The target is a BlaI/MecI/CopY family transcriptional regulator from Erysipelotrichaceae.

Target sequence: MKETGLTKRETQIMNVLWQSDQPLSAFDILTASPDLSRNTIQIVLKKLQTIGFIEVAGFGYHKNALTRTFRPIISQTEYMGETLARSTSLEITKSFIQSVDDCQTLDELEELIQTKRQELGC

Starting binder sequence: MERIALKMLKFLEQVNEEAKEKGKNTEEVKNFKSEGLSFLRNISKMTEEEAEKELKRLEKKFEEVMKSLN

This is the structural model for those sequences.
Amino acid sequence: MKETGLTKRETQIMNVLWQSDQPLSAFDILTASPDLSRNTIQIVLKKLQTIGFIEVAGFGYHKNALTRTFRPIISQTEYMGETLARSTSLEITKSFIQSVDDCQTLDELEELIQTKRQELGC
Amino acid sequence: MERIALKMLKFLEQVNEEAKEKGKNTEEVKNFKSEGLSFLRNISKMTEEEAEKELKRLEKKFEEVMKSLN
């Protein structure tokens, strides 16, 4: 079975919502994500609402028109915990190592591995 | 205890990716990475209760760092 999470655009919009202290309208999200089109944002918001990740929190105004505001239902850390349950320890470890961009961190990881190898008699 | 360590790895990965995406290597990012790696180095010396408490503290710092990169 192929496991699917949020797309890149969906994750980008969720990050905008998670990083905000206030519910946001589609226009607020567009301002925070100038690389996305208004149409893309509306499509993503509808999907995120349908799958239960966000909810309408109220209404605000944009150019004298009433517009919905949205807030997350699931927190970022709750989402990360959920995706953790769908991945093996090896997959998570590989992904972390691939994200590392400094030699000092790599040196620390190598030292930990060498210590463990000696402990196991490898 | 494995779940606790894996969650910390995900926090570190996410901060690494966001810092790269935003082109920012702030002091908040550096401090979080240092604390996260120290936690992982020392977790074998902790009880599960101690590790969970420290993870929750670092979870709040993770949220703060992610907001700072916005």

All structures and binding outcomes here were predicted by computation, not measured.

The first candidate, Lys7Met with Glu13Lys, was predicted to associate more readily than the starting binder and became the running best. In the binder's first helix, Lys7 had only grazed the target, whereas Met7 lay against target Met80, Gly81 and Leu84, a plausible home for a nonpolar chain. Binder Lys13 stayed against target Ser95, Phe96 and Ser99 but lacked glutamate's hydrogen bond to Ser95. Either swap could have supplied the gain.

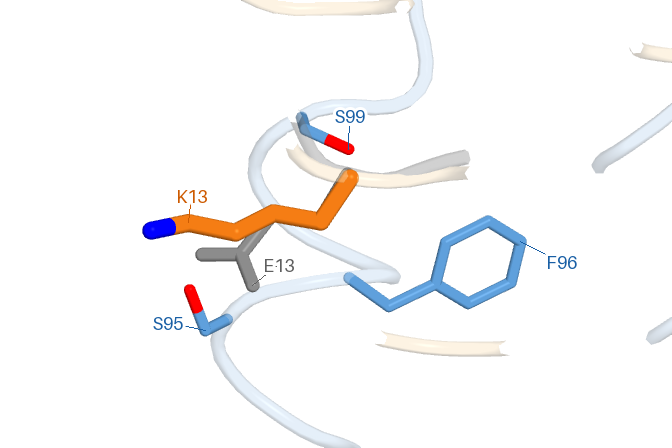
Glu13Lys, with the old side chain gray, the new one orange, and target Ser95, Phe96 and Ser99 blue. These views use one predicted model apiece and draw its polar contacts as dashes; a bond that most other predictions lack is treated as absent in the text.

In the model, Lys10Leu with Glu28Leu improved binding, and both were kept. Binder Leu10 gave up lysine's hydrogen bond to the backbone of target Met80 but still met Met80, Leu84 and Ile92, perhaps sparing the cost of holding a charge among hydrocarbon groups. Binder position 28 had no lasting target contact before or after, though its share was not isolated.

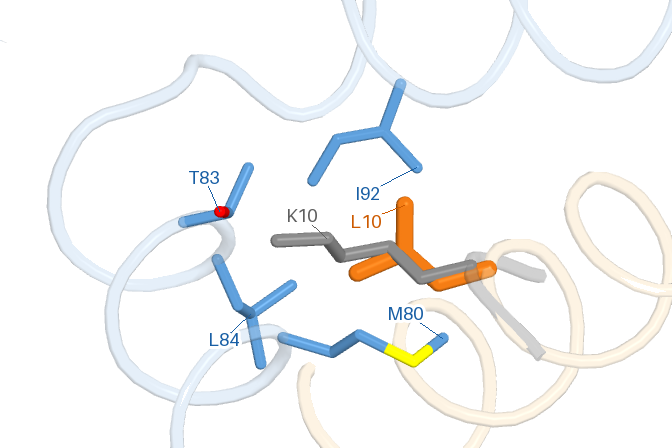
Lys10Leu beside target Met80, Thr83, Leu84 and Ile92.

Lys13Leu gave a worse predicted binder and was dropped. Leucine still touched target Ser95 and Phe96 but no longer Ser99, suggesting that lysine's reach or charge mattered more here than hydrophobicity.

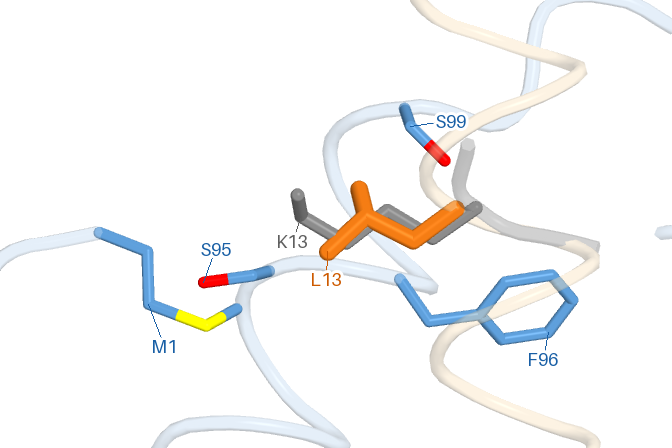
Lys13Leu near target Ser95, Phe96 and Ser99.

When Leu10Tyr and Phe62Tyr were introduced, predicted binding weakened greatly, and neither was kept. Binder Leu10 had rested on target Met80, Leu84 and Ile92, and Phe62, in the binder's third helix, on target Gln76, Thr77 and Met80. The candidate could not be placed reliably on the target, so crowding by the larger, more polar tyrosines remained a conjecture.

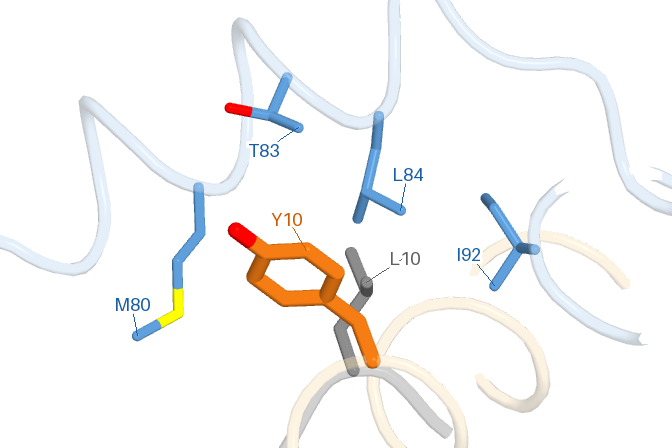
Leu10Tyr with target Met80, Thr83, Leu84 and Ile92.

The binder with Leu12Met and Glu17Asp roughly matched the running best in predicted binding and was not adopted. Both swaps conserved their chemistry: methionine leaned on target Phe96 as leucine had, and the shorter acid remained at the fringe of target Ser99.

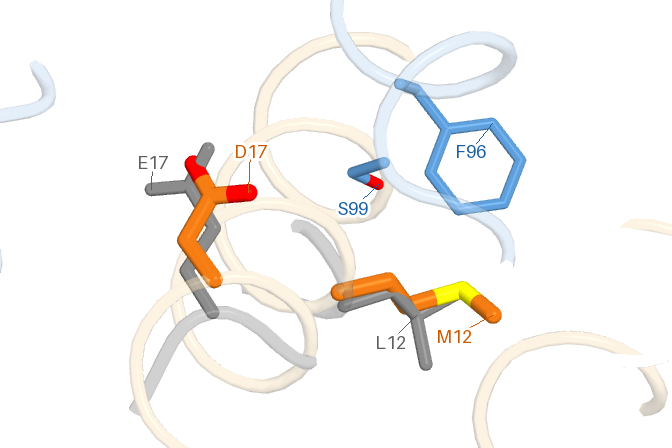
Leu12Met and Glu17Asp near target Phe96 and Ser99.

The candidate carrying Glu17His and Lys33Asn was predicted to associate far less readily and was discarded. Binder position 17 stayed marginal, while position 33, in the second helix, traded a salt bridge with target Asp101 for a hydrogen bond to Thr105. First-helix contacts also shifted, with binder Leu9 leaving target Phe96. The lost charge pair was a plausible but unisolated cause.

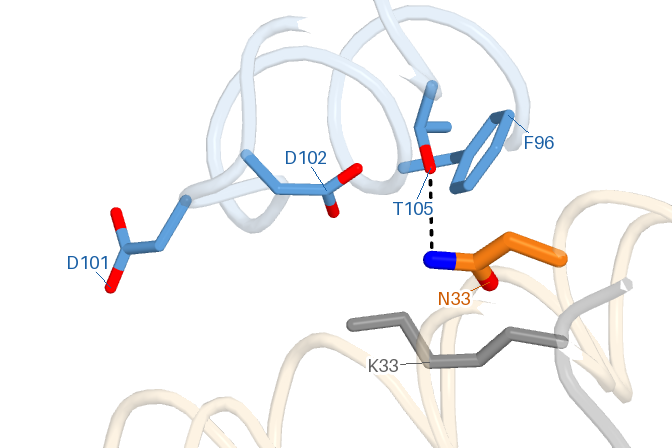
Lys33Asn among target Phe96, Asp101, Asp102 and Thr105.

In the model, Arg3Leu with Glu63Asn left the binder worse at binding, so the running best stood. Binder Arg3 had lain against target Leu84, which leucine scarcely reached, and binder position 63 only brushed target Thr77 in either form. Lost packing may have contributed, although both swaps also removed a charge.

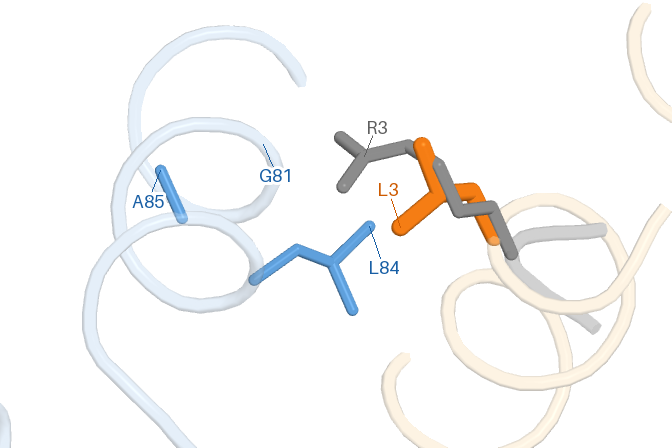
Arg3Leu beside target Gly81, Leu84 and Ala85.

Phe11Ile with Glu18Arg brought no clear change in predicted binding, and the pair was set aside. Binder Ile11 held on to target Met80 but lost the ring's contact with Thr77, and binder Glu59 lost its hydrogen bond to that threonine. Binder Arg18 hydrogen-bonded to target Gln19, as glutamate had.

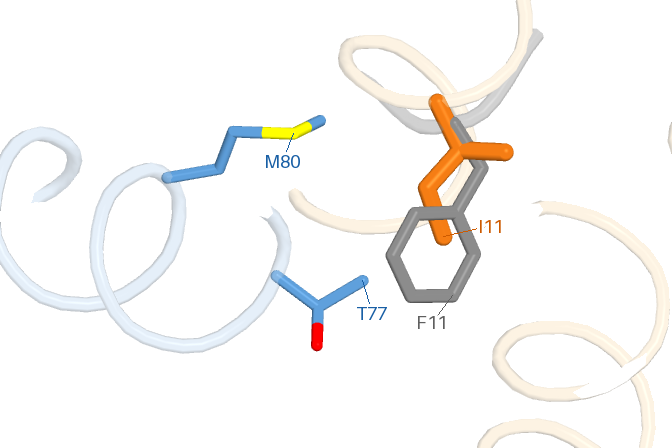
Phe11Ile beside target Thr77 and Met80.

When Arg3Asn was introduced, predicted binding was essentially unchanged, and arginine stayed. Asparagine preserved the contact with target Leu84, implying that this position required neither a long chain nor a positive charge.

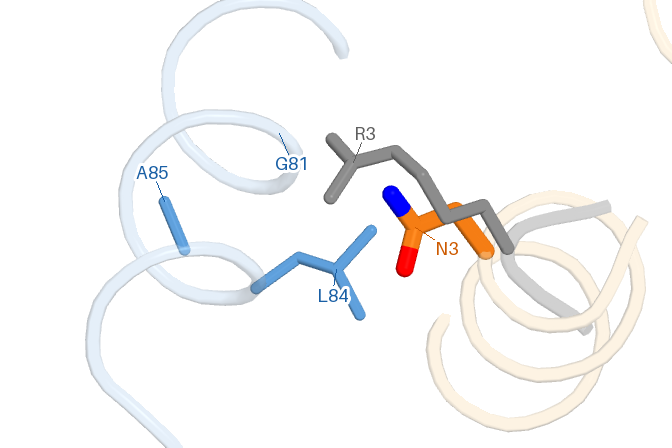
Arg3Asn near target Gly81, Leu84 and Ala85.

The binder with Phe11Asn and Arg41Lys fell far short of the running best in predicted binding and was dropped. Binder Lys41 maintained the salt bridge to target Glu108 and added packing against it and Leu112. Binder Asn11, however, hardly met target Thr77 or Met80, making the loss of nonpolar contact the likelier cause.

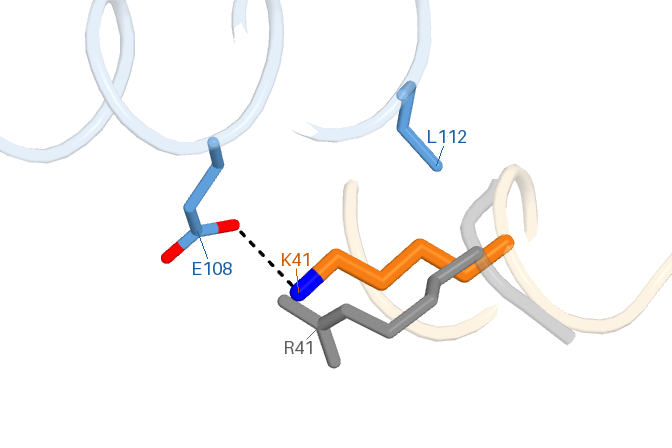
Arg41Lys with target Glu108 and Leu112.

The candidate combining Phe11Ser and Asn16Val was expected to associate much less readily and was not kept. The small serine made only glancing contact with target Met80, while valine touched target Ser99 but could not reproduce asparagine's hydrogen bond to it. Either loss could have mattered.

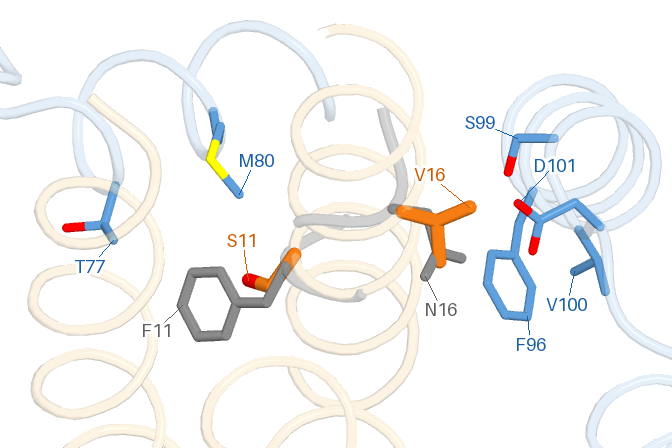
Asn16Val and Phe11Ser with target Thr77, Met80, Phe96 and Ser99.

In the model, Phe11Gly with Asn70Gln left the binder far worse at binding, and both were discarded. Glycine offered no side chain to cover target Met80 and may also have loosened the helix. At the binder's tail, Gln70 still touched target Gln19 but lost the hydrogen bond to its backbone, and binder Glu18 lost its bond to the same residue.

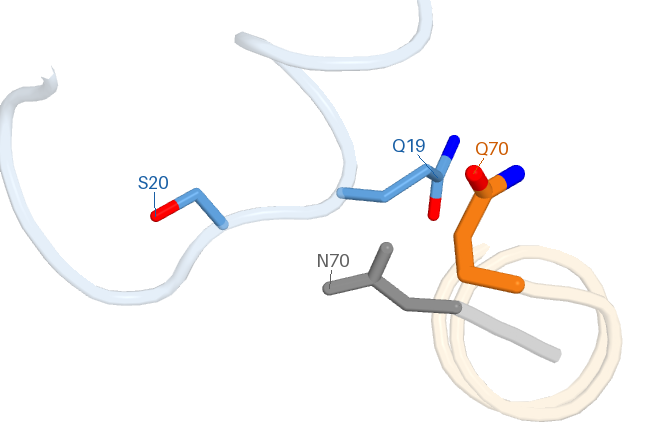
Asn70Gln near target Gln19 and Ser20.

Phe11Ile alone gave a better predicted binder, which became the running best. Isoleucine again touched target Met80 and gave up Thr77, and since contacts were only lost, they did not explain the gain. A compact hydrophobic chain may have fitted better than the ring while retaining the packing that asparagine, serine and glycine lacked. Glu18Arg had apparently offset this benefit earlier.

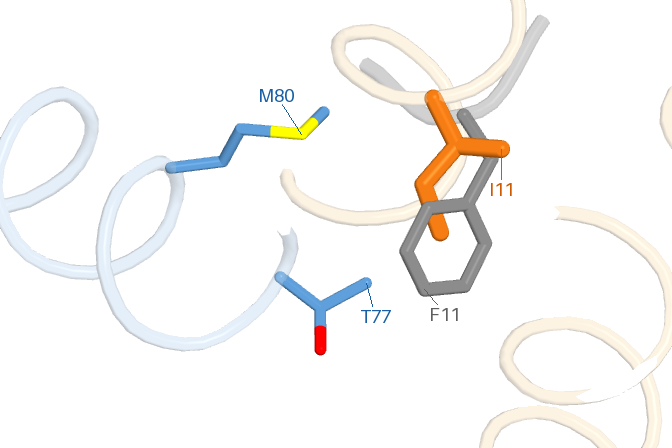
Phe11Ile with target Thr77 and Met80.

When Asn16Phe and Met66Gln were introduced, predicted binding stayed about level, and neither was retained. Binder Phe16 exchanged a hydrogen bond to target Ser99 for broader packing across Phe96, Ser99, Val100 and Thr105, and binder Gln66 gained a hydrogen bond to target Gln76. Meanwhile binder Leu6 left target Leu84, so gains and losses may have cancelled.

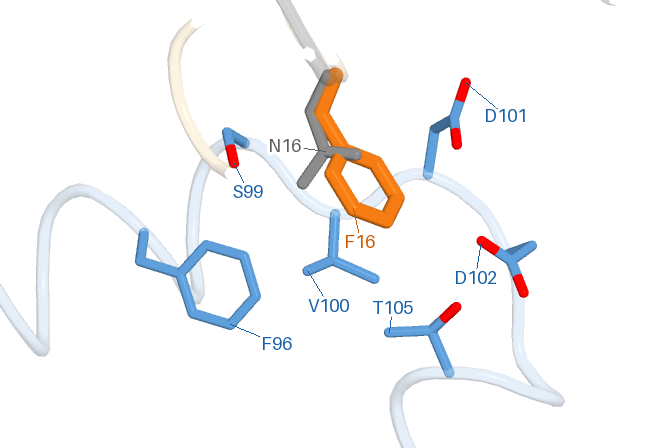
Asn16Phe among target Phe96, Ser99, Val100 and Thr105.

The binder with Leu12Tyr and Lys13Glu greatly underperformed the running best in the model and was dropped. Binder Tyr12 remained on target Phe96. Binder Glu13 recovered the hydrogen bond to target Ser95 but lost Phe96, while binder Asn16 shifted its bond to the backbone of target Ser99. The result fitted a preference for lysine, although tyrosine's bulk could also have hurt.

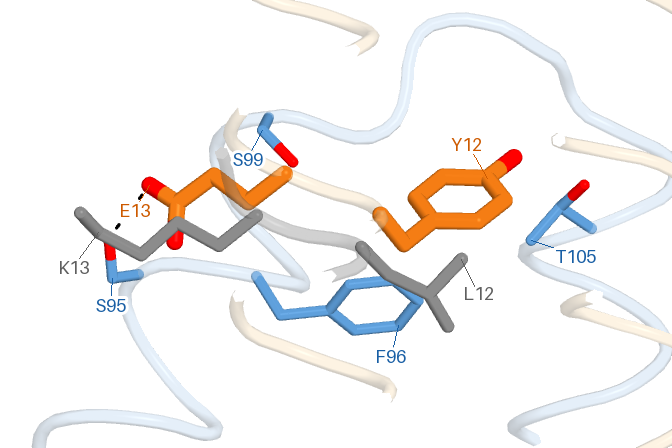
Lys13Glu and Leu12Tyr near target Ser95, Phe96, Ser99 and Thr105.

The candidate bearing Leu37Gln and Asn42Asp was predicted to associate more readily and became the running best. In the binder's second helix, Gln37 replaced nonpolar contact with a hydrogen bond to target Thr105, and binder Lys33 regained its salt bridge to target Asp101. An amide plausibly suited this polar patch. Binder position 42 made no persistent target contact in either form, but a contribution could not be excluded.

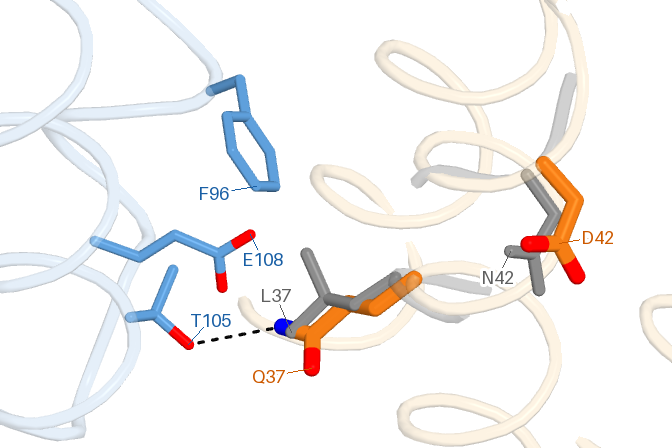
Leu37Gln and Asn42Asp with target Phe96, Thr105 and Glu108.

In the model, Lys13Gln with Asn70His made binding much worse, and the running best stood. Glutamine kept lysine's contacts with target Ser95, Phe96 and Ser99, so any cost there may have come from losing the charge. Binder His70 lacked the hydrogen bond to the backbone of target Gln19, and binder Glu18 again lost its own bond to that residue.

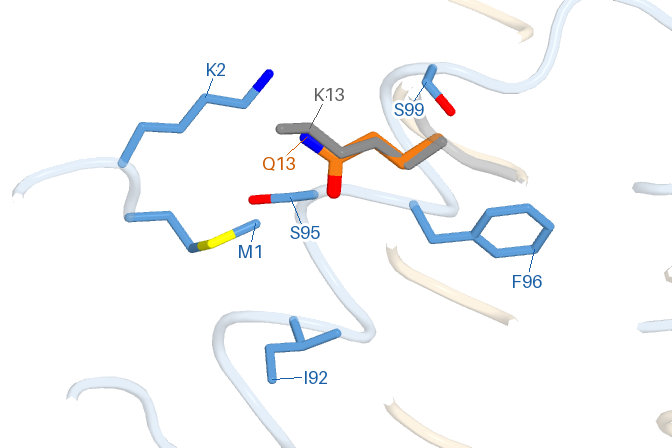
Lys13Gln beside target Ile92, Ser95, Phe96 and Ser99.

Lys67Asp gave a far worse predicted binder and was discarded. Lys67, in the binder's third helix, had rested on target Gln19 and formed a salt bridge with Asp21. Aspartate merely skimmed target Trp18 and Gln19, and probably turned the attraction to Asp21 into repulsion.

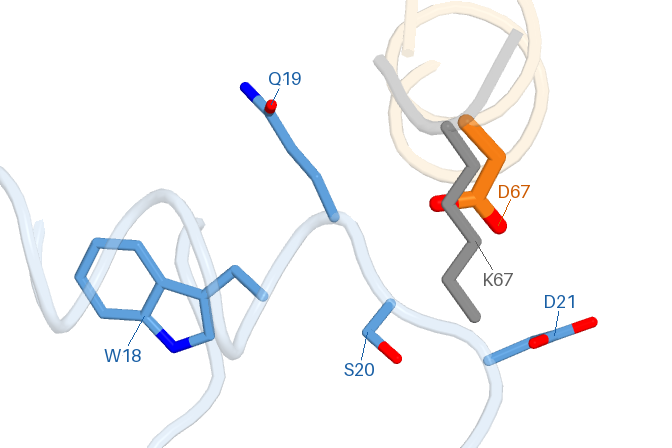
Lys67Asp near target Trp18, Gln19, Ser20 and Asp21.

The best design overall carried Lys7Met, Lys10Leu, Phe11Ile, Glu13Lys, Glu28Leu, Leu37Gln and Asn42Asp. It was predicted to bind far better than the start, with a confidently modelled interface.

Final binder sequence: MERIALMMLLILKQVNEEAKEKGKNTELVKNFKSEGQSFLRDISKMTEEEAEKELKRLEKKFEEVMKSLN

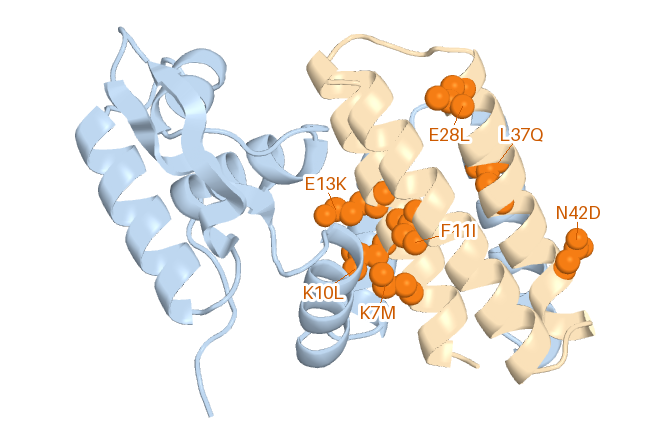
The whole final complex, with the target pale blue, the binder pale orange, and side chains that differ from the start as orange spheres.

The predictions favored a nonpolar binder face against the target's Met80, Thr83 and Leu84 region, built from Met7, Leu10, Ile11 and Phe62, with binder Leu9 and Leu12 covering target Phe96. Beside that ring, lysine was preferred at binder position 13. Around this core they favored positive charges at binder positions 33, 41 and 67, facing target Asp101, Glu108 and Asp21 respectively, and hydrogen bonds from binder Gln37 to target Thr105 and from binder Glu18 and Asn70 to target Gln19.

Single swaps supported binder Ile11, Lys13 and Lys67 most directly, and argued against leucine at 13 and an acid at 67. With less certainty, because the swaps came in pairs, the predictions also disfavored small or polar residues at binder position 11, tyrosines at 10 and 62, loss of the charge at 33, and larger replacements for Asn70.